An aspartate on the face of a β-sheet stood out in this site on the DUF2190 domain-containing protein from Rhodobacterales, a negative charge in a surface made largely of threonines and aliphatic side chains. The binder was a nanobody (VHH), changed trial by trial, always from the running best. All structures and binding effects described here were computed, and however believable, none was measured.

Target sequence: MTMFKTPYAKGLLTPPTPYVAGAEMVAIYTFAFTKAYSAATDIIELGPLPGGAKLTGATLIGDGLGALTADVGLMTGESGALADSEGSQRALTTALLFDAASVNDNESNATLGACLGIPAEIAARGIGATLSGNVAAGAAKTLTLLLRYTF

Starting nanobody: QVQLQQSGGGLVQAGGSLRLSCAASGRDFYITYSGWFRQAPGKEREFVGGINWQTGETTYADSVRGRFTISRDDAKATVYLQMNSLKPEDTAVYYCATKVIIREYGRYRLYTIWGQGTQVTVSS

A model of the two together, with the target as the first chain:
């Protein structure tokens, strides 16, 4: 029997079968550029790294974005929050999965070292992205993060 | 090896409704985004609307906002276009396009797959 998989709305969904020990789960976070993105001011929160999750891999995919790069990693503040714990604008931390990775109609994989540099924690943590340049709004312009993790 | 099958469409009188379907089939794929497009004779293909499969967020072209609704069924891997209050100007071939992630040779790759097209004709 072949397992048929589709993305789920509103972030990570973990079906009951992934509760077996050592099962790898996949979360897919797609951001569509339905509005213009400004590199000077904007940050994208792609989705959470669930509490207790241990990363086993990450893949970053750009489509229709042109010759840009992205930084992707843990954000300041609580996952999904409007601001960090001190009321300041949330930003990327130094815990990066991707450092200036190409998003020019391609895929990139995080290194094992980058994944290991983000240990499991009890609290869920937001994963954000910043791009090296502006992106005009457009149909089918997307940035996708595929996370792989275990508990 | 992912395919899209479109269904629905046909002839309807102005003011009527139609529902188009676009079902993805294949093995071991993830859907990220789907869009509906249309092309009238002698015109360029135009965007009608789209849906983000993760979030359920939808966007629509101004010409169809308030009349068309996009939804999806995760279990059936199917996206729908509900078209209400149809006008003769909506006459076109309608295409779905779906972005999928497939694992090939140890890598995850993104593809855009297009459906075969469905004729919608709205008579006055």
């Amino acid at each position: 029997m072949t397992m048929f998989k589709t993305p789920y709305a509103k972030g990570l969904l973990t079906p009951p079968t992934p509760y077996v020990a050592g099962a790898e789960m996949v979360a897919i976070y797609t951001f569509a550029f339905t509005k213009a993105y400004s590199a000077a001011t904007d940050i994208i929160e792609l989705g959470p790294l669930p509490g207790g999750a241990k990363l086993t891999g990450a893949t970053l995919i750009g489509d229709g974005l042109g010759a840009l790069t992205a930084d992707v990693g843990l954000m300041t503040g609580e996952s999904g929050a409007l601001a960090d714990s001190e009321g300041s604008q949330r930003a990327l931390t130094t815990a990066l999965l991707f450092d200036a990775a190409s998003v020019n109609d391609n895929e990139s994989n995080a290194t094992l070292g980058a994944c290991l540099g983000i240990p499991a924690e009890i609290a869920a943590r937001g994963i954000g992205a910043t791009l090296s340049g502006n992106v005009a709004a457009g149909a089918a312009k997307t940035l996708t993060l595929l996370l792989r993790y275990t508990f | 090896q992912v395919q899209l099958q479109q269904s629905g469409g046909g002839l309807v009188q102005a003011g009527g409704s139609l529902r188009l379907s676009c079902a993805a089939s294949g093995r071991d794929f993830y859907i990220t985004y789907s869009g509906w497009f249309r092309q009238a004779p002698g015109k360029e293909r135009e965007f009608v609307g789209g849906i983000n499969w993760q979030t359920g967020e939808t966007t629509y072209a101004d010409s169809v906002r308030g009349r068309f609704t996009i939804s999806r069924d995760d279990a059936k891997a199917t996206v729908y276009l509900q078209m209400n209050s149809l006008k003769p100007e909506d006459t076109a071939v309608y295409y779905c396009a779906t972005k999928v992630i497939i694992r090939e040779y140890g890598r995850y790759r993104l593809y855009t797959i297009w459906g075969q097209g469905t004729q919608v004709t709205v008579s006055s």

Numbering is sequential along each chain and follows no antibody scheme. That aspartate, target D63, began in a salt bridge with binder K99. Other CDR3 residues lay across target I61, L146 and R148, while CDR1 and CDR2 met the target strand running from I28 to A32.

Trial 1, W53F/K99L, was predicted to be severely damaging. Binder W53 in CDR2 had no stable contact, whereas K99, besides its salt bridge, hydrogen-bonded to the backbone of target A140 and packed against A140 and T142. The variant could not be placed reliably on the target. Leucine can make neither polar interaction, so K99L was the likelier culprit, though the changes were not separated.

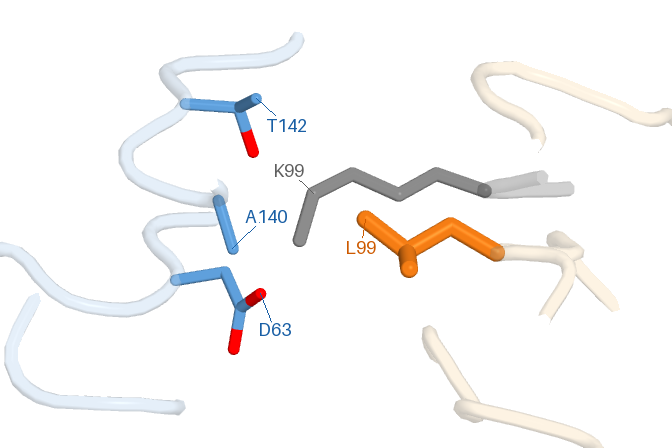
K99L beside target D63, A140 and T142, with the old side chain gray, the new one orange and target residues blue. Here and below, any dashes link polar atoms that lie close in one sampled model; the description keeps to bonds found in a majority of the models.

In trial 2, D28Y/R109P was also predicted to be very damaging. Binder D28 in CDR1 had no consistent partner, and R109 in CDR3 rested against target E107. No dependable binding mode emerged. Proline may have bent CDR3 out of shape, but the new tyrosine could have contributed too.

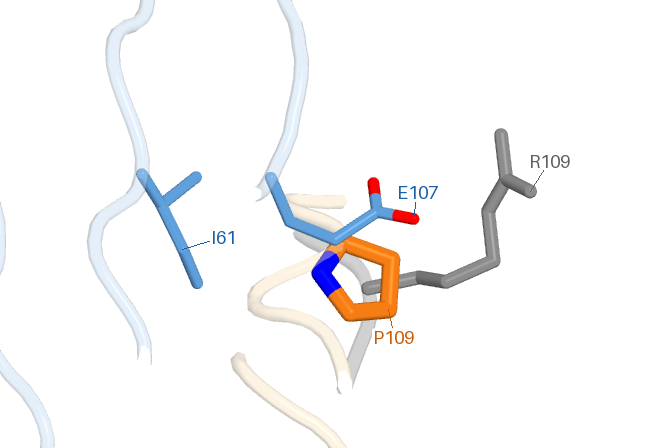
R109P laid onto the earlier design's pose, with target I61 and E107.

Trial 3 made the single change N52H, predicted to be highly damaging. The CDR2 asparagine had hydrogen-bonded to the backbone of target T30, and with histidine the complex became uncertain. A bond to a strand backbone demands precise geometry, which the bulkier ring probably could not supply.

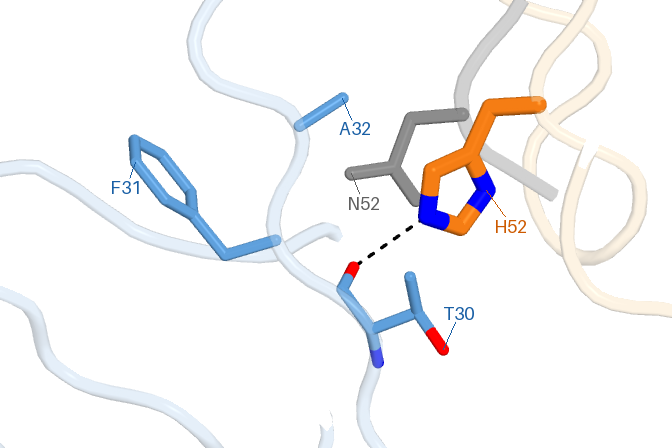
N52H with target T30, F31 and A32.

L110V, in trial 4, was predicted to be strongly damaging. The CDR3 leucine had lain against target I61 and D63, and the valine variant found no convincing fit. Valine is hydrophobic too, but it is shorter and branches next to the backbone, so shape appeared to matter here.

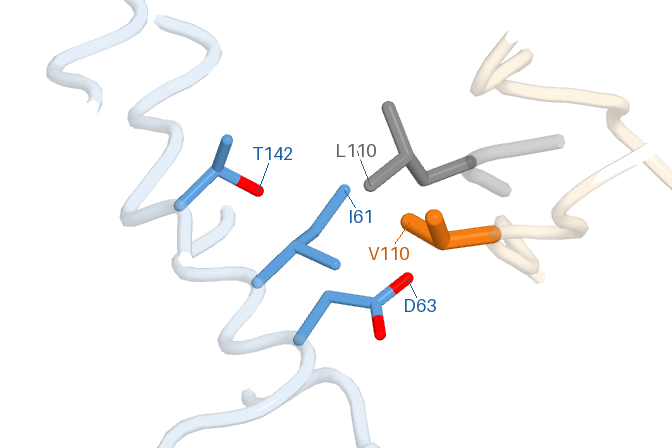
L110V with target I61, D63 and T142.

Trial 5 tested Y30I/Y108M, a pair predicted to be severely damaging. Binder Y30 in CDR1 had covered target I28, and binder Y108 in CDR3 had spanned target T59, L146 and R148. The variant had no trustworthy placement. Aliphatic side chains may have been poor substitutes for flat rings on a sheet, although either change could have been responsible.

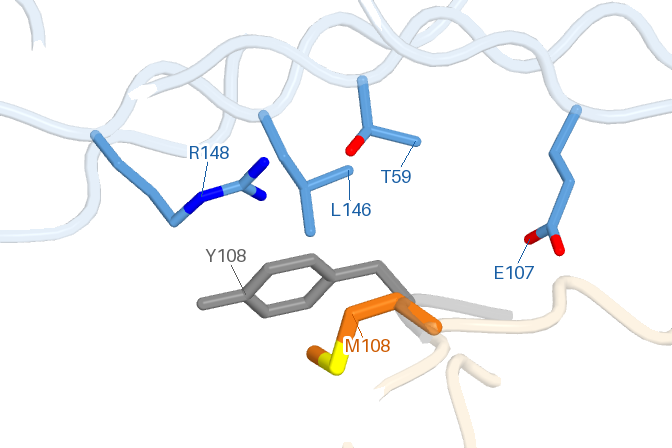
Y108M with target T59, E107, L146 and R148.

Trial 6, Y33W, was predicted to be strongly advantageous and became the running best. The CDR1 tyrosine had touched target A32. Tryptophan instead packed against target A139, A140 and T142 and hydrogen-bonded to the A139 backbone. Its larger ring system, which carries an NH donor, plausibly suited a loop whose small alanines leave the backbone accessible. Binder N52, T59 and K99 also gained packing against target T30, A139 and D63, respectively, while K99 stopped packing against target A140.

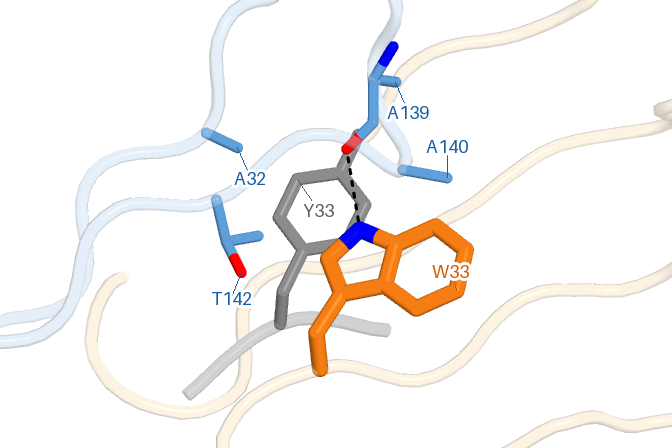
Y33W with target A32, A139, A140 and T142.

With W33 carried forward, trial 7 introduced Y108T/L110M and was predicted to be very damaging. Binder Y108 had lain over target T59, L146 and R148, and binder L110 over target I61 and D63. No reliable complex was obtained. Threonine offers much less surface than tyrosine, and methionine is more flexible than leucine, so either might have loosened CDR3.

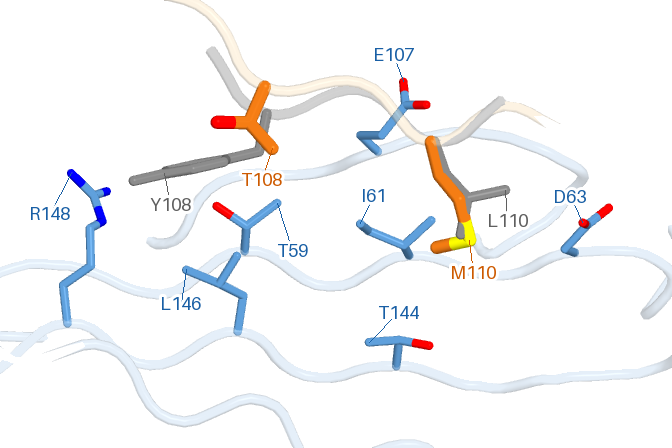
Y108T/L110M laid onto the earlier design's pose, with target residues including I61, D63, L146 and R148.

For trial 8, Q54N/L110P was predicted to be highly damaging. In CDR2, N54 kept the glutamine's contacts with target Y8, I28 and T30 and added packing against T30. Binder P110 still met target I61 but traded D63 for E107. Binder R103 no longer sat near the like-charged target R148, yet any relief was evidently insufficient. Since position 54 kept its partners, suspicion fell mainly on the proline, which restricts the backbone and lacks an amide hydrogen.

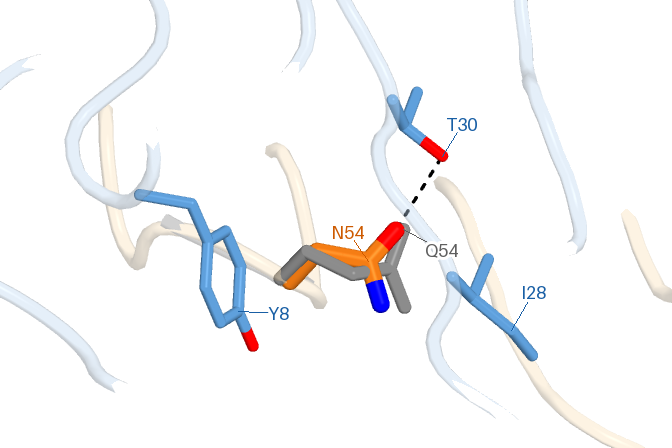
Q54N with target Y8, I28 and T30.

Trial 9, T32I/T55G, was predicted to be advantageous, and both changes entered the running best. In CDR1, T32 had only grazed target I28, T30 and T144, whereas isoleucine settled against T30. In CDR2, T55 had leaned on target P7, and glycine merely brushed P7 and L13. Neighboring binder Q54 gave up its backbone hydrogen bond to target Y8 and its packing against I28, but bonded to the backbones of target I28 and T30. It also packed against T30, which binder N52 ceased to do. Added nonpolar contact, a freer CDR2 turn, or both could have explained the gain.

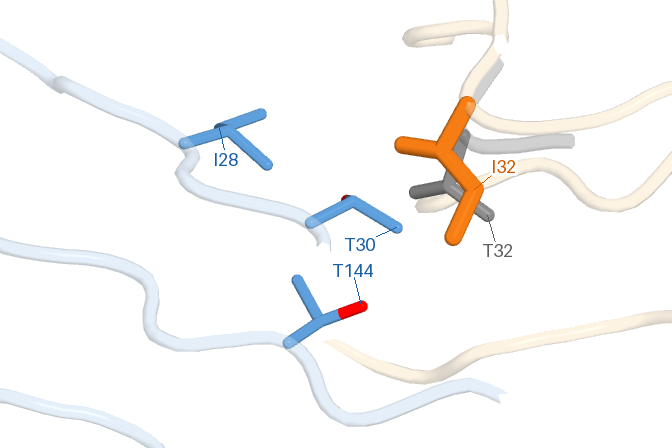
T32I with target I28, T30 and T144.

W33F, the change in trial 10, was predicted to be damaging. Phenylalanine still lay against target A139 and A140 but could not reproduce the hydrogen bond to the A139 backbone, and binder I101 lost contact with target I61. With tyrosine also having fared worse than tryptophan, the position seemed to prefer the indole's combination of size and a well-placed donor.

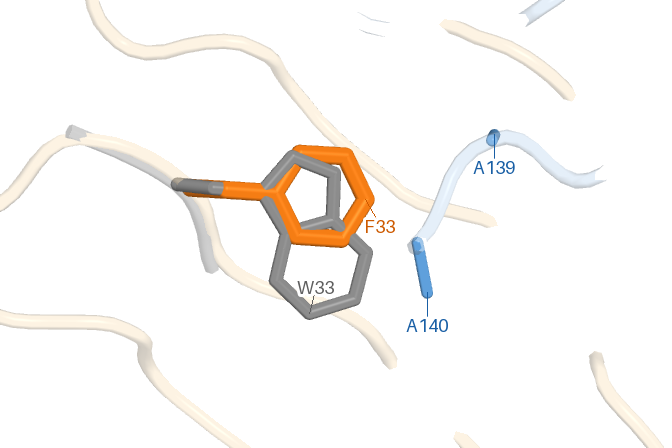
W33F with target A139 and A140.

In trial 11, Y108F was predicted to be tolerated, with essentially no difference, and the running best kept its tyrosine. Phenylalanine retained target L146 and R148 and added V26 and T59, while binder I101 slipped off target I61. The hydroxyl therefore looked dispensable as long as the ring remained.

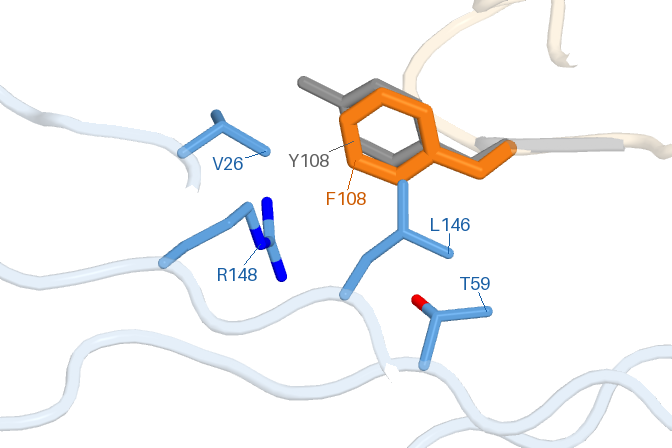
Y108F with target V26, T59, L146 and R148.

Trial 12 brought Q54Y/L110Y, predicted to be severely damaging. Binder Y54 packed against target Y8 and I28 but lost the glutamine's bonds to the I28 and T30 backbones. Binder Y110 contacted target I61, D63 and E107, exchanging a backbone hydrogen bond to E107 for a bond to D63. Elsewhere, binder I32 moved from target T30 to T144, and binder E57 lost its hydrogen bond to target T34. New contacts from binder I101 to target L146 and binder T112 to target D63 did not compensate. Two large rings may have displaced better-fitting interactions.

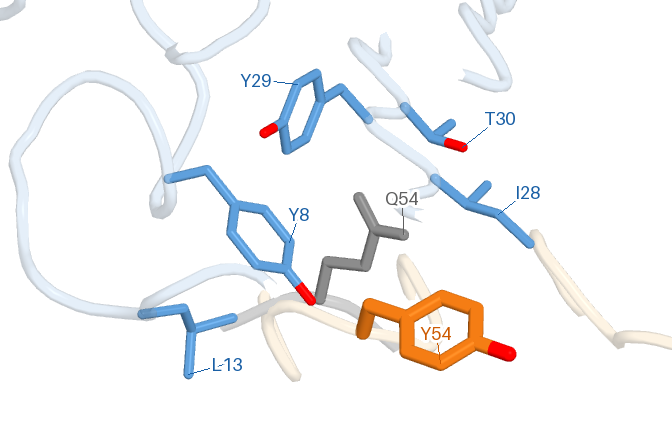
Q54Y with target Y8, L13, I28, Y29 and T30.

T59R/L110F followed in trial 13 and was predicted to be strongly damaging. Binder T59 in CDR2 had sat against target A139, while binder L110 had packed against target I61 and D63 and made a backbone hydrogen bond to E107. The variant's position on the target was unresolved. Both replacements were larger, making crowding possible at either spot.

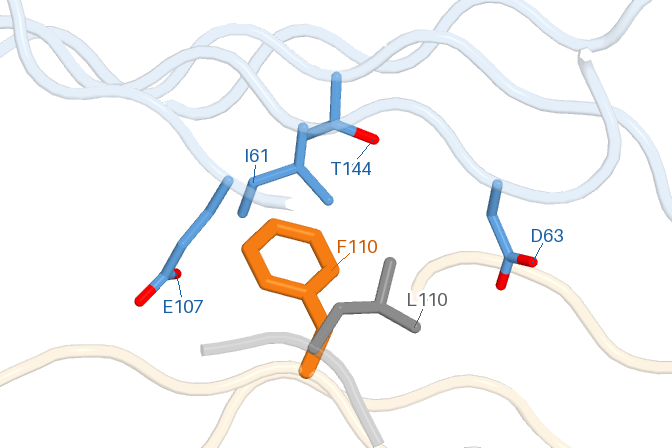
L110F with target I61, D63, E107 and T144.

Trial 14, G55A, was predicted to be damaging. Alanine pressed against target P7, which glycine had only skimmed, but binder Q54 lost its packing against target T30 and binder E57 its bond to target T34. Threonine had contacted P7 as well, so touching that proline seemed less valuable than the room or backbone freedom glycine gave CDR2.

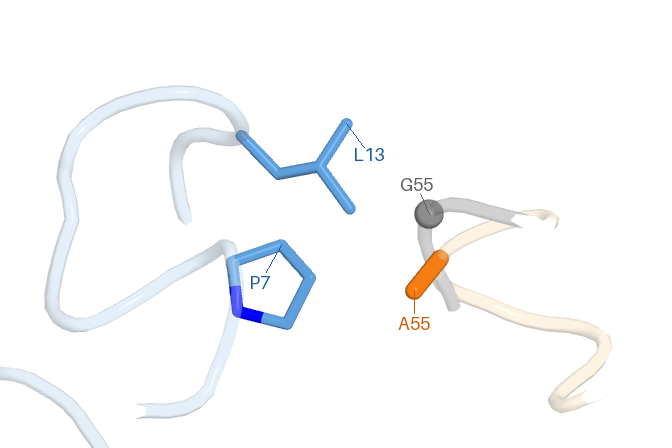
G55A with target P7 and L13.

In trial 15, Q54N/T112V was predicted to be advantageous and became the running best. Binder N54 kept the packing against target Y8, Y29 and T30 and the bond to the T30 backbone, losing the one to I28. Binder position 112 in CDR3 only grazed target D63, before and after. These contacts did not explain the gain, and neither change could be credited alone. The result did add to the suspicion against L110P in trial 8, although CDR2 had changed since then.

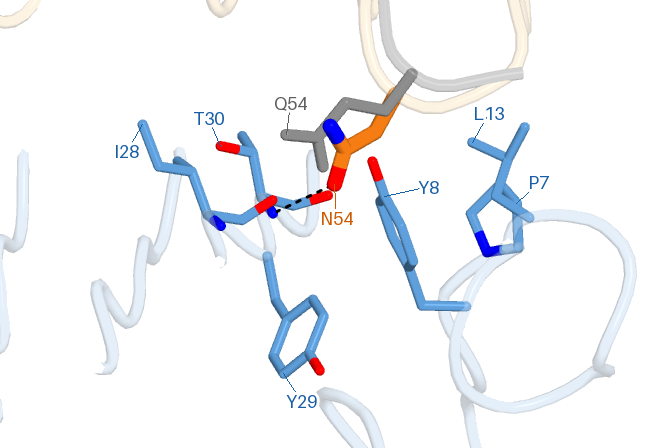
Q54N with target P7, Y8, L13, I28, Y29 and T30.

Trial 16 made K99S, which was predicted to be highly damaging. Lysine had formed the salt bridge to target D63, hydrogen-bonded to target T142 and the A140 backbone, and packed against D63 and T142. With serine, no credible binding mode remained. Being short and uncharged, it presumably could not bridge those partners. This time the loss of lysine was isolated, supporting the reading of trial 1.

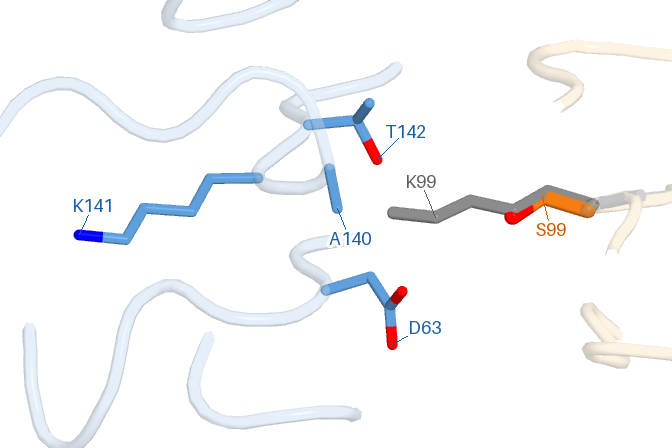
K99S laid onto the earlier design's pose, with target D63, A140, K141 and T142.

Trial 17, Y30G/N54D, was predicted to be very damaging. Glycine lost the contact binder Y30 had made with target I28. Binder D54 kept the bond to the target T30 backbone but packed against target P7 in place of Y8, Y29 and T30, and binder I101 lost target I61. Removing the ring, putting a charge beside the strand, or both may have been responsible.

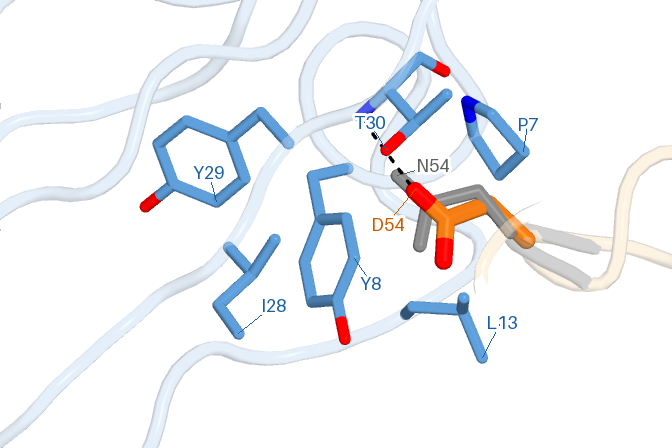
N54D with target P7, Y8, L13, I28, Y29 and T30.

The best design overall came from trial 15 and carried T32I/Y33W/Q54N/T55G/T112V. Together these changes were predicted to be strongly advantageous relative to the start, and the interface was modeled with confidence.

Final nanobody: QVQLQQSGGGLVQAGGSLRLSCAASGRDFYIIWSGWFRQAPGKEREFVGGINWNGGETTYADSVRGRFTISRDDAKATVYLQMNSLKPEDTAVYYCATKVIIREYGRYRLYVIWGQGTQVTVSS

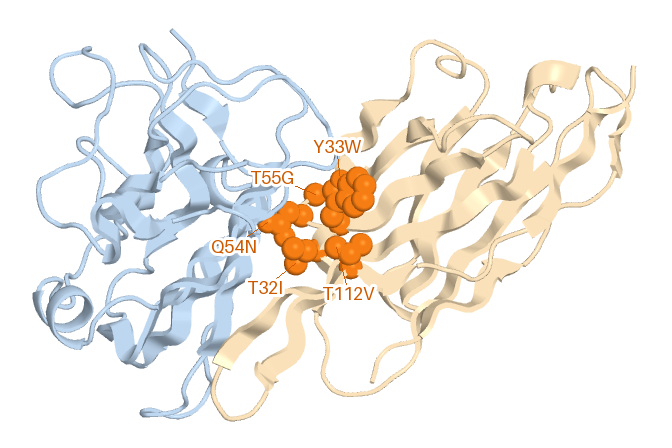
The whole final complex, with the target pale blue, the binder pale orange and side chains differing from the start as orange spheres.

For this target, the predictions favored a lysine at binder position 99, linking target D63 to A140 and T142, and a tryptophan at 33, covering the target's alanine loop and bonding to its backbone. Along the target strand at T30, they favored neutral amides at binder 52 and 54, with glycine at 55. Isoleucine at 32 and valine at 112 belonged to the best design, but neither was tested alone. Over the sheet, they preferred leucine at binder 110 against target I61, and an aromatic ring, tyrosine or phenylalanine, at binder 108 against target L146 and R148.

The clearest things to avoid in the binder, each predicted to be damaging alone, were serine at 99, histidine at 52, valine at 110 and, less severely, phenylalanine at 33 and alanine at 55. Every other replacement of L110, both replacements of Y30 and both CDR3 prolines also fared badly, but always alongside a second change, so those warnings were less certain.